The target was a putative phage metallopeptidase domain-containing protein, or possibly one domain of it.

Target sequence: MKFESAEDIQKRMRFIVEKTGLGYINPRKIICYRSFETSTRARARIWAFPKIWQDALKVEPHYIIEVISEKFDRLNQSEKDRTLIHELLHIPKNFSGALLPHRTKGRAINSRVIDYLYARLER

Starting nanobody, numbered sequentially along the chain: QVQLQESGGGLVQAGGSLRLSCAASGSIRSIYNAGWYRQAPGKQRELVAVIFGILTIYADSVKGRFTISRDNAKNTVYLQMDSLRPEDTAVYYCNALDQSIGGRSYWGQGTQVTVSS

Co-folded model of the target and the binder:
Amino acid sequence: MKFESAEDIQKRMRFIVEKTGLGYINPRKIICYRSFETSTRARARIWAFPKIWQDALKVEPHYIIEVISEKFDRLNQSEKDRTLIHELLHIPKNFSGALLPHRTKGRAINSRVIDYLYARLER
Amino acid sequence: QVQLQESGGGLVQAGGSLRLSCAASGSIRSIYNAGWYRQAPGKQRELVAVIFGILTIYADSVKGRFTISRDNAKNTVYLQMDSLRPEDTAVYYCNALDQSIGGRSYWGQGTQVTVSS
Repeated sequence: MKFESAEDIQKRMRFIVEKTGLGYINPRKIICYRSFETSTRARARIWAFPKIWQDALKVEPHYIIEVISEKFDRLNQSEKDRTLIHELLHIPKNFSGALLPHRTKGRAINSRVIDYLYARLER
Repeated sequence: QVQLQESGGGLVQAGGSLRLSCAASGSIRSIYNAGWYRQAPGKQRELVAVIFGILTIYADSVKGRFTISRDNAKNTVYLQMDSLRPEDTAVYYCNALDQSIGGRSYWGQGTQVTVSS
């Protein structure tokens, strides 16, 4: 299996953060890469740099957004953007290095929230 | 059962080199994000090096001497240890992050590294 830096995804992610107003997200602390994995149903994944590693190595919170080429690259642009928005919504407002589940009181990750944020990109 | 297996430890003179391997098998399909820890007698287990996607980060005590790497085809993570010192003597453990849940992880059994002066 192979993976590589994804400059196209990195640039698109920054644009999304700016246009959607997710100001608590620091795009310089989000690393985007592309993987090639044939046995998954996932389009993308988000990883948090573990708190134990942050403390031990004196590194601030970071996240990785992984797009899985076999599932993600075949999507149209709207679906790609919605997928990236979905992953970004797992990042808590305090940017702590934690990951939010799909259902949290006051902030559910669902199609309505994603549609609302996506609409800001079309302006 | 056992899903991570370290190997490559042994006895080596100060200044020498060893390469540790951590092979994943069983339910661990891919080892993307992993760390090497070590524990010397009477000391707490400490993090030595991590690989997180394309990011590699090292503890200050090993920077410039140790290199972590991954071979995705072999589902294996390596720790190349050069310029070994007696204080590097420890049991070395591999820890791999769970792909499905980023907070969960798996541990290997450990491999002994002994550096004689």

All structures and effects on binding here are a prediction model's presumably reasonable guesses, not measurements.

## Design 1: position 34

The first mutation changed the nanobody's alanine 34 to serine in CDR1, where the alanine only grazed the target's Trp53. Predicted affinity stayed about level, and the starting design remained the incumbent, the best so far. Serine made the same marginal contact, so its hydroxyl probably had little to work with.

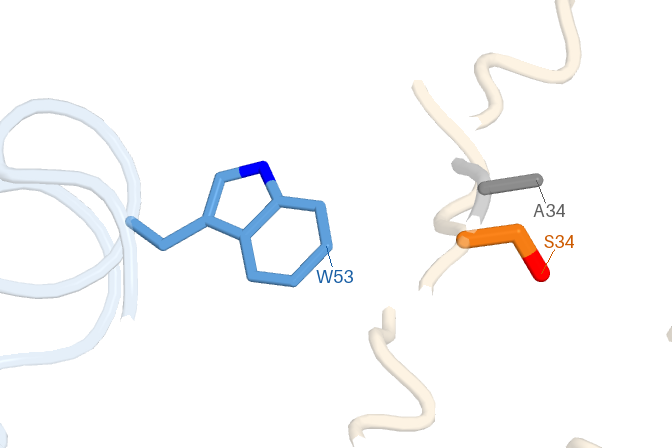
Alanine 34 to serine beside target Trp53, with the old side chain gray, the new one orange and the target blue. These views use one predicted model apiece and draw its polar contacts as dashes; the text follows the consensus of the predictions, so the two can differ.

## Design 2: positions 33 and 97

This design changed asparagine 33 to phenylalanine in CDR1 and leucine 97 to isoleucine in CDR3. The asparagine had rested on target Trp47, the leucine on target Pro50 and Trp53.

The calculation strongly disfavored the pair. Phenylalanine still met Trp47, but the binder's neighboring Tyr32 lost that contact, and isoleucine kept only Trp53. Crowding by the new ring or isoleucine's different branching could have been responsible.

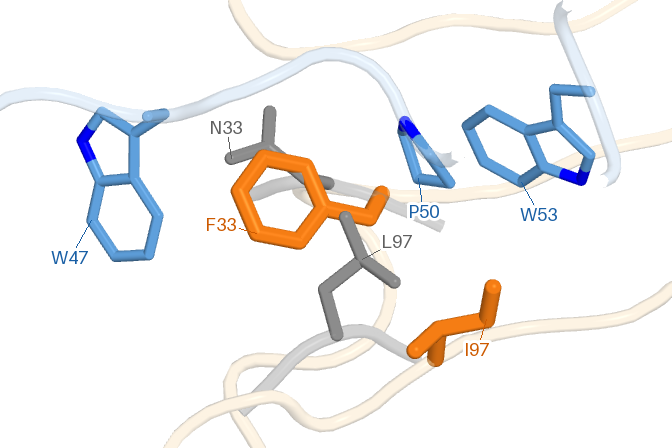
Asparagine 33 to phenylalanine and leucine 97 to isoleucine, with target Trp47, Pro50 and Trp53.

## Design 3: positions 53 and 99

Next came glycine 53 to tryptophan in CDR2 and glutamine 99 to leucine in CDR3. The glycine had brushed target Tyr33 and Ile64, while the glutamine lay against target Trp47.

The result was a far poorer predicted binder, which could not be placed reliably on the target. Tryptophan may have overfilled the space beside the glycine, though neither mutation was tested alone.

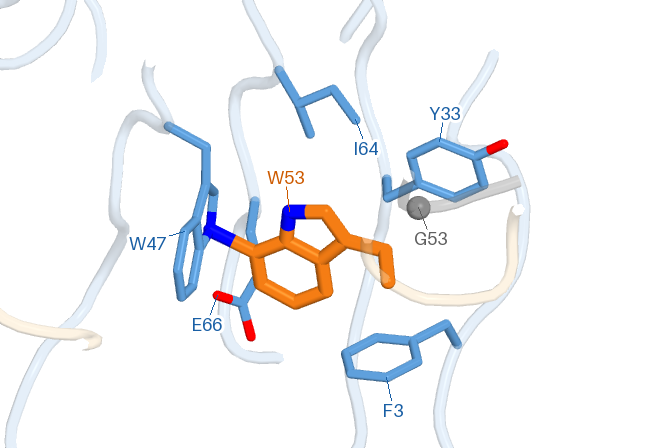
Glycine 53 to tryptophan among target Phe3, Tyr33, Trp47 and Ile64.

## Design 4: position 32

In CDR1, mutating tyrosine 32 to leucine replaced a ring that touched target Met1, Phe3 and Trp47. Predicted affinity rose, and this design became the incumbent.

Leucine gave up Met1, kept Phe3 and Trp47, and added target Tyr33 and Ile64. The binder's Ser30 also reached Phe3, and its Ile54 gained packing and a backbone hydrogen bond with Tyr33. The smaller hydrophobic side chain probably let both loops settle closer.

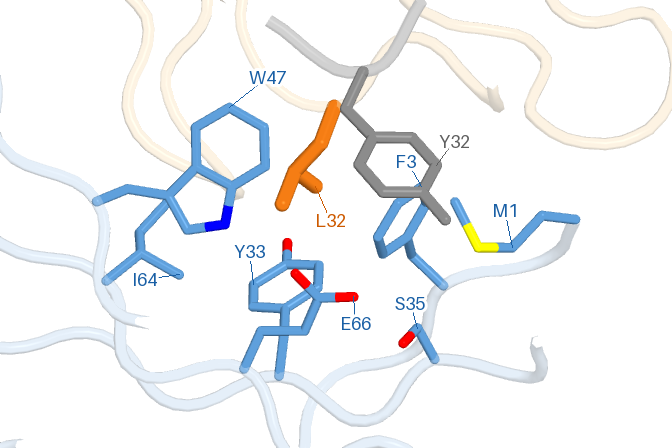
Tyrosine 32 to leucine, with target Met1, Phe3, Tyr33, Trp47 and Ile64.

## Design 5: positions 29 and 99

Arginine 29 to serine in CDR1 was paired with glutamine 99 to glutamate in CDR3. The arginine had formed a salt bridge with target Glu37 while sitting near the like-charged target Arg45; the glutamine had touched target Trp47.

The modelled interaction was essentially unchanged, so the incumbent stayed. Serine met target Met1, and glutamate kept Trp47 while forming a salt bridge with Arg45. The electrostatic gains and losses may have cancelled.

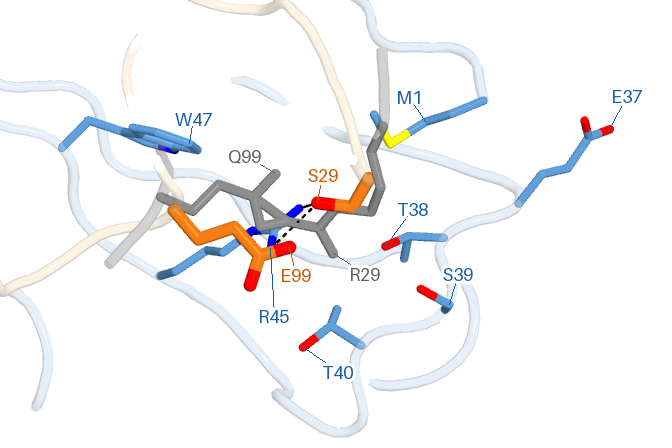
Arginine 29 to serine and glutamine 99 to glutamate, with target Met1, Glu37, Arg45 and Trp47.

## Design 6: positions 34 and 57

Here the mutations were alanine 34 to leucine, at the fringe of target Trp53, and isoleucine 57 to asparagine in CDR2. The isoleucine had covered target Phe49, Leu57 and Val59.

Together they were predicted to destabilize the complex. Leucine still only skimmed Trp53, and asparagine retained just Val59. A polar amide probably suited this oily patch less well, despite new contacts elsewhere, including a salt bridge from binder Arg29 to target Glu66.

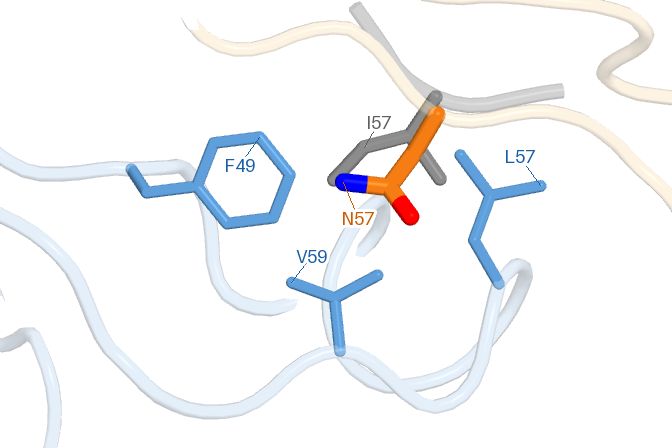
Isoleucine 57 to asparagine beside target Phe49, Leu57 and Val59.

## Design 7: positions 52 and 97

This design combined phenylalanine 52 to tyrosine in CDR2 with leucine 97 to isoleucine. The phenylalanine had nestled among target Trp47, Ala48, Phe49, Trp53, His62, Tyr63 and Ile64, and the leucine against target Pro50 and Trp53.

Predicted affinity fell sharply, and no dependable binding arrangement emerged. Burying a hydroxyl in such an enclosed spot could be costly, but the isoleucine, shared with design 2, was also a suspect.

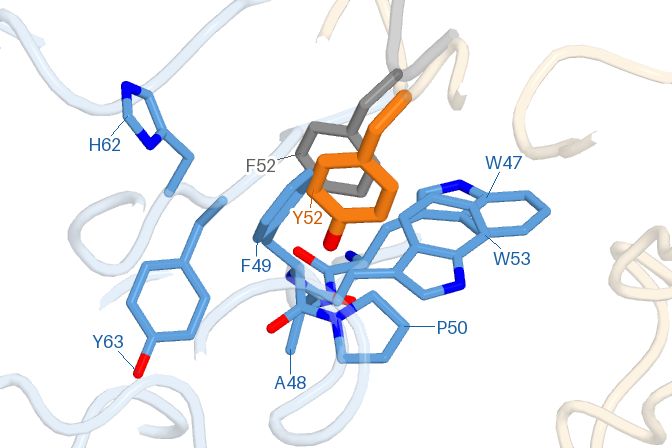
Phenylalanine 52 to tyrosine, laid onto the earlier pose, with target Trp47, Phe49, Trp53 and His62.

## Design 8: positions 33 and 59

Asparagine 33 to tyrosine came with alanine 59 to proline in CDR2. Both old residues had made only glancing contacts, the asparagine with target Trp47, Trp53 and Ile64, the alanine with target Leu57.

The modelled interaction became much weaker. Tyrosine leaned on Trp47 and proline on Leu57, so the contacts did not explain the loss. The bulky ring or the rigid proline may have strained the nanobody.

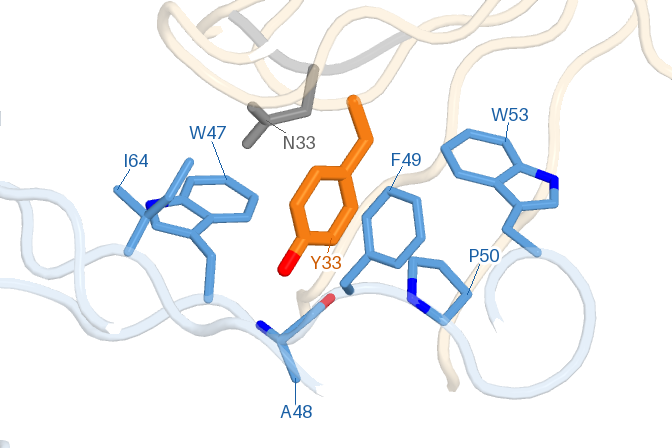
Asparagine 33 to tyrosine near target Trp47, Trp53 and Ile64.

## Design 9: positions 32 and 57

The next pair was leucine 32 to phenylalanine and isoleucine 57 to tyrosine. The leucine had touched target Phe3, Tyr33, Trp47 and Ile64, and the isoleucine target Phe49, Leu57 and Val59.

This was a better predicted binder and took over as incumbent. Phenylalanine kept the leucine's partners and added target Met1. Tyrosine lay against Phe49 and Val59 and hydrogen-bonded to target His62. It plausibly offered both hydrophobic cover and a well-placed hydroxyl, although either mutation could have driven the gain.

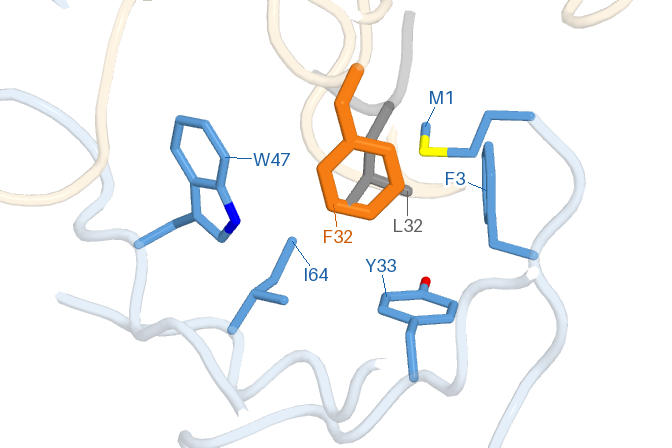
Leucine 32 to phenylalanine, with target Met1, Phe3, Tyr33, Trp47 and Ile64.

## Design 10: positions 53 and 54

Two CDR2 neighbors changed: glycine 53 to valine and isoleucine 54 to valine. The glycine had scarcely reached target Tyr33 and Ile64, while the isoleucine held Tyr33 through packing and a backbone hydrogen bond.

The calculation favored the pair, and both were carried forward. The binder's Val53 met target Phe3, Trp47 and Ile64, and its Val54 touched Phe3 and Tyr33, without the hydrogen bond. Its Phe32 withdrew from Tyr33 and Ile64, suggesting that CDR2 now filled more of this hydrophobic surface.

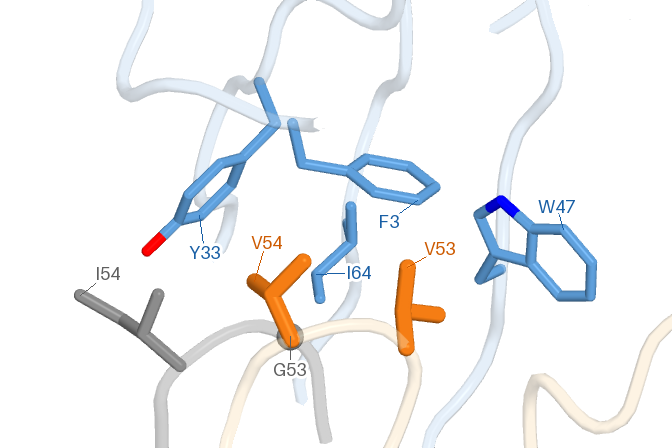
Glycine 53 to valine and isoleucine 54 to valine, with target Phe3, Tyr33, Trp47 and Ile64.

## Design 11: positions 32 and 55

This design changed phenylalanine 32 to glutamine and, in CDR2, leucine 55 to asparagine. The ring had contacted target Met1, Phe3 and Trp47, and the leucine target Ile64.

Predicted affinity dropped steeply, leaving the nanobody's placement uncertain. Amides need hydrogen-bond partners when buried, and these largely nonpolar surroundings probably offered too few.

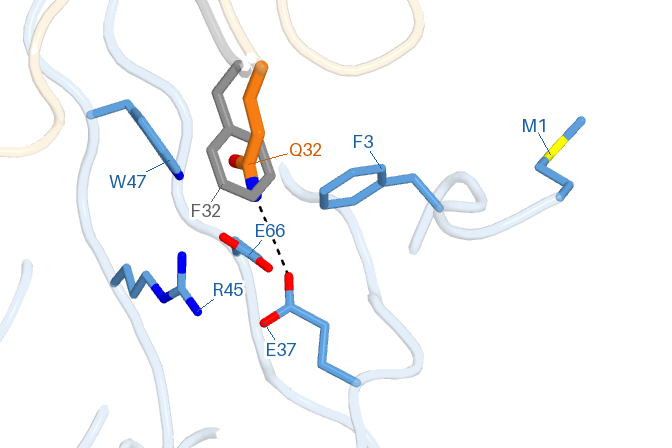
Phenylalanine 32 to glutamine near target Met1, Phe3 and Trp47.

## Design 12: positions 32 and 57

Phenylalanine 32 to tryptophan was tried with tyrosine 57 to valine. The phenylalanine had sat against target Met1, Phe3 and Trp47; the tyrosine had spanned target Phe49, Leu57 and Val59 and hydrogen-bonded to His62.

The mutations were predicted to destabilize the complex severely, and no trustworthy pose was found. Tryptophan may have been too large, and valine lacked the tyrosine's reach and hydroxyl.

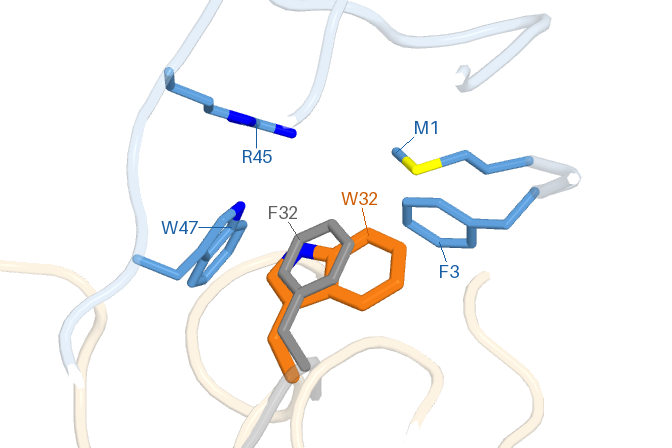
Phenylalanine 32 to tryptophan, with target Met1, Phe3, Arg45 and Trp47.

## Design 13: position 33

A single mutation, asparagine 33 to leucine, replaced a residue that now rested on target Trp53. It was heavily disfavored by the calculation. With no reliable pose, contacts could not explain why. The two side chains are similar in size, so leucine may simply have fitted badly among this incumbent's neighboring residues.

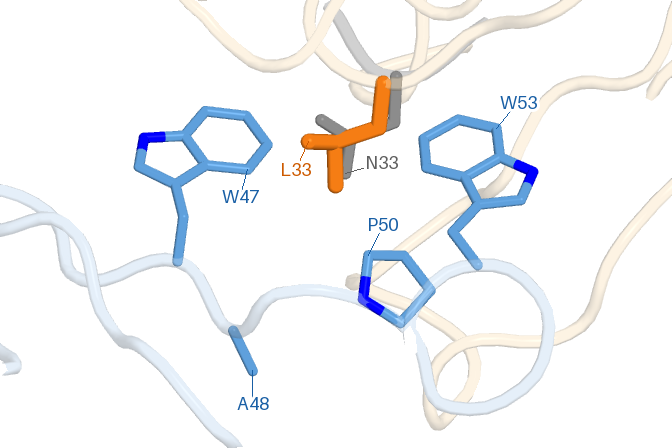
Asparagine 33 to leucine beside target Trp47, Ala48, Pro50 and Trp53.

## Design 14: positions 52 and 55

Within CDR2, phenylalanine 52 to methionine accompanied leucine 55 to valine. The ring had touched target Trp47, Ala48, Phe49, Pro50, His62 and Ile64, and the leucine also met Ile64.

This made a much poorer predicted binder, with no convincing placement. Flexible methionine may have been an inadequate substitute for a flat ring, or valine may have fallen short of Ile64.

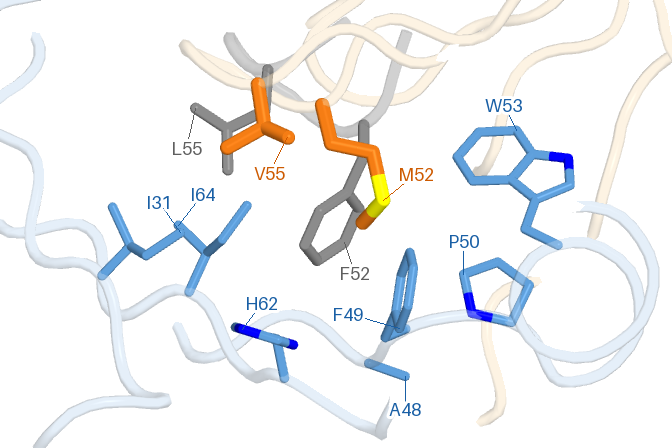
Phenylalanine 52 to methionine and leucine 55 to valine, with target Phe49, His62 and Ile64.

## Design 15: positions 32 and 53

The mutations here were phenylalanine 32 to asparagine and valine 53 to isoleucine. Both old residues had touched target Phe3 and Trp47, with the phenylalanine also reaching Met1 and the valine Ile64.

The modelled interaction weakened greatly. Isoleucine preserved the valine's contacts, but asparagine lost Phe3 and only grazed Met1 and Trp47. Lost hydrophobic packing at position 32 seemed the likelier cause.

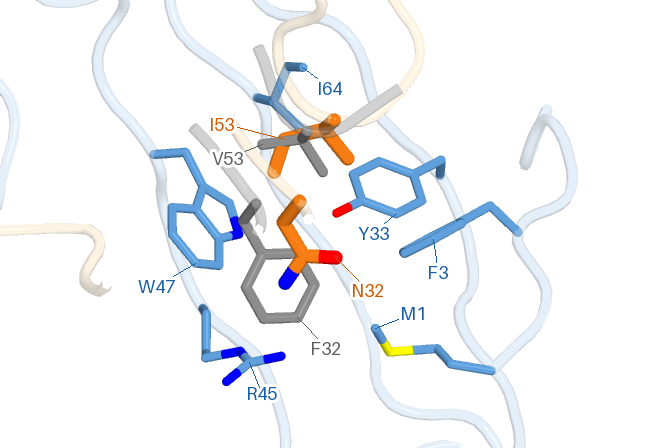
Phenylalanine 32 to asparagine and valine 53 to isoleucine, with target Met1, Phe3, Trp47 and Ile64.

## Design 16: positions 32 and 33

In CDR1, phenylalanine 32 to leucine was combined with asparagine 33 to leucine. The phenylalanine had lain against target Met1, Phe3 and Trp47, and the asparagine against target Trp53.

The pair was predicted to stabilize the complex, giving a new incumbent. The binder's Leu32 kept Phe3 and Trp47, its Leu33 spanned Trp47 and Trp53, and its Ile28 and Arg29 picked up Met1, though its Tyr37 lost a hydrogen bond to Trp53. The only difference from design 13 was at position 32, so the smaller neighbor probably made room for Leu33.

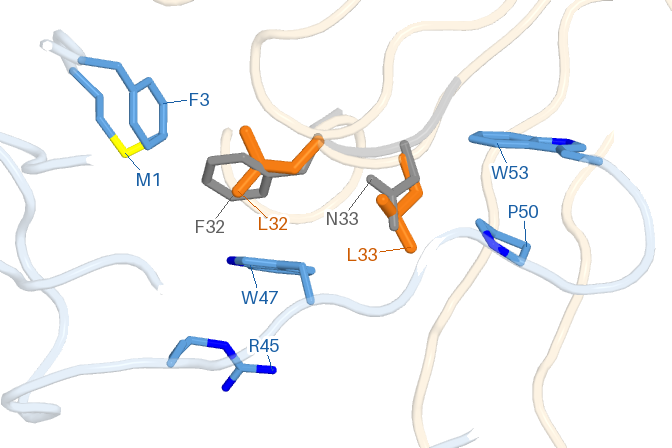
Phenylalanine 32 to leucine and asparagine 33 to leucine, with target Met1, Phe3, Trp47 and Trp53.

## Design 17: positions 101 and 103

In CDR3, isoleucine 101 to lysine was paired with glycine 103 to asparagine. The isoleucine had touched target Pro101, while the glycine had no consistent partner.

Predicted affinity hardly moved, and the incumbent was kept. Lysine made no lasting contact, and asparagine just brushed target Pro50, suggesting that both positions were peripheral.

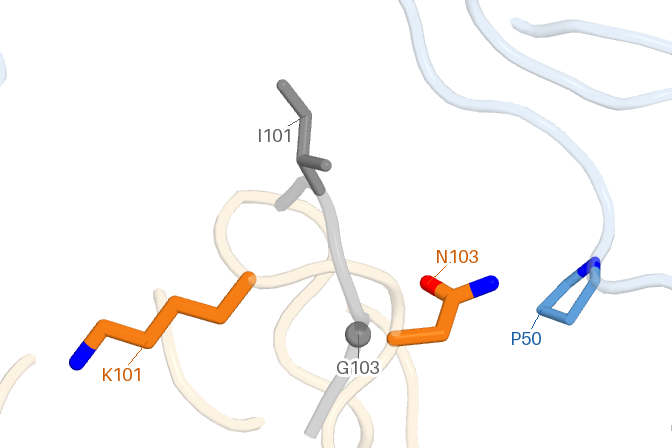
Isoleucine 101 to lysine and glycine 103 to asparagine near target Pro50, with the old binder laid onto the new pose.

## What the predictions favored

Design 16 was the best overall, a far better predicted binder than the start, with a confidently modelled interface. It carried tyrosine 32 to leucine, asparagine 33 to leucine, glycine 53 to valine, isoleucine 54 to valine and isoleucine 57 to tyrosine.

Final sequence: QVQLQESGGGLVQAGGSLRLSCAASGSIRSILLAGWYRQAPGKQRELVAVIFVVLTYYADSVKGRFTISRDNAKNTVYLQMDSLRPEDTAVYYCNALDQSIGGRSYWGQGTQVTVSS

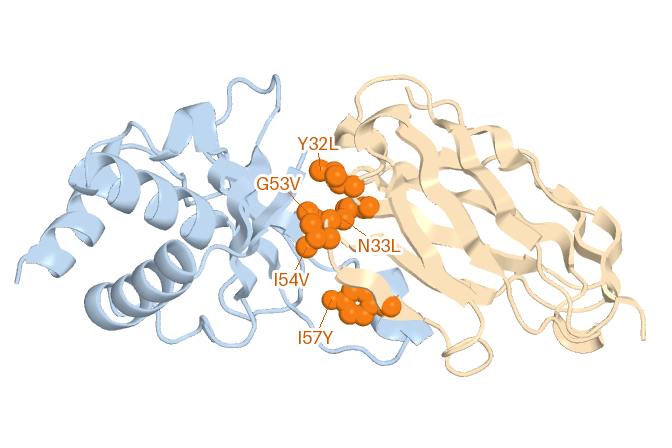
The final complex, with the target pale blue, the binder pale orange and side chains that differ from the start as orange spheres.

The predictions favored closely fitted hydrophobic side chains over the target's Phe3, Tyr33, Trp47, Trp53 and Ile64. On the binder, that meant leucines together at 32 and 33, valines at 53 and 54, and the retained Phe52, Leu55 and Leu97. At position 57, the favored designs came to carry a tyrosine that covered target Phe49 and Val59 while hydrogen-bonding to His62. Charge changes at binder positions 29, 99 and 101 made little net difference.

The things to avoid, inferred mostly from paired mutations, were polar amides at 32, 55 or 57, tryptophan at 32 or 53, aromatic rings at 33, and replacements for Phe52 or Leu97. Neighboring positions were best chosen together: the calculation strongly disfavored the binder's Leu33 beside Phe32, yet favored it when paired with Leu32.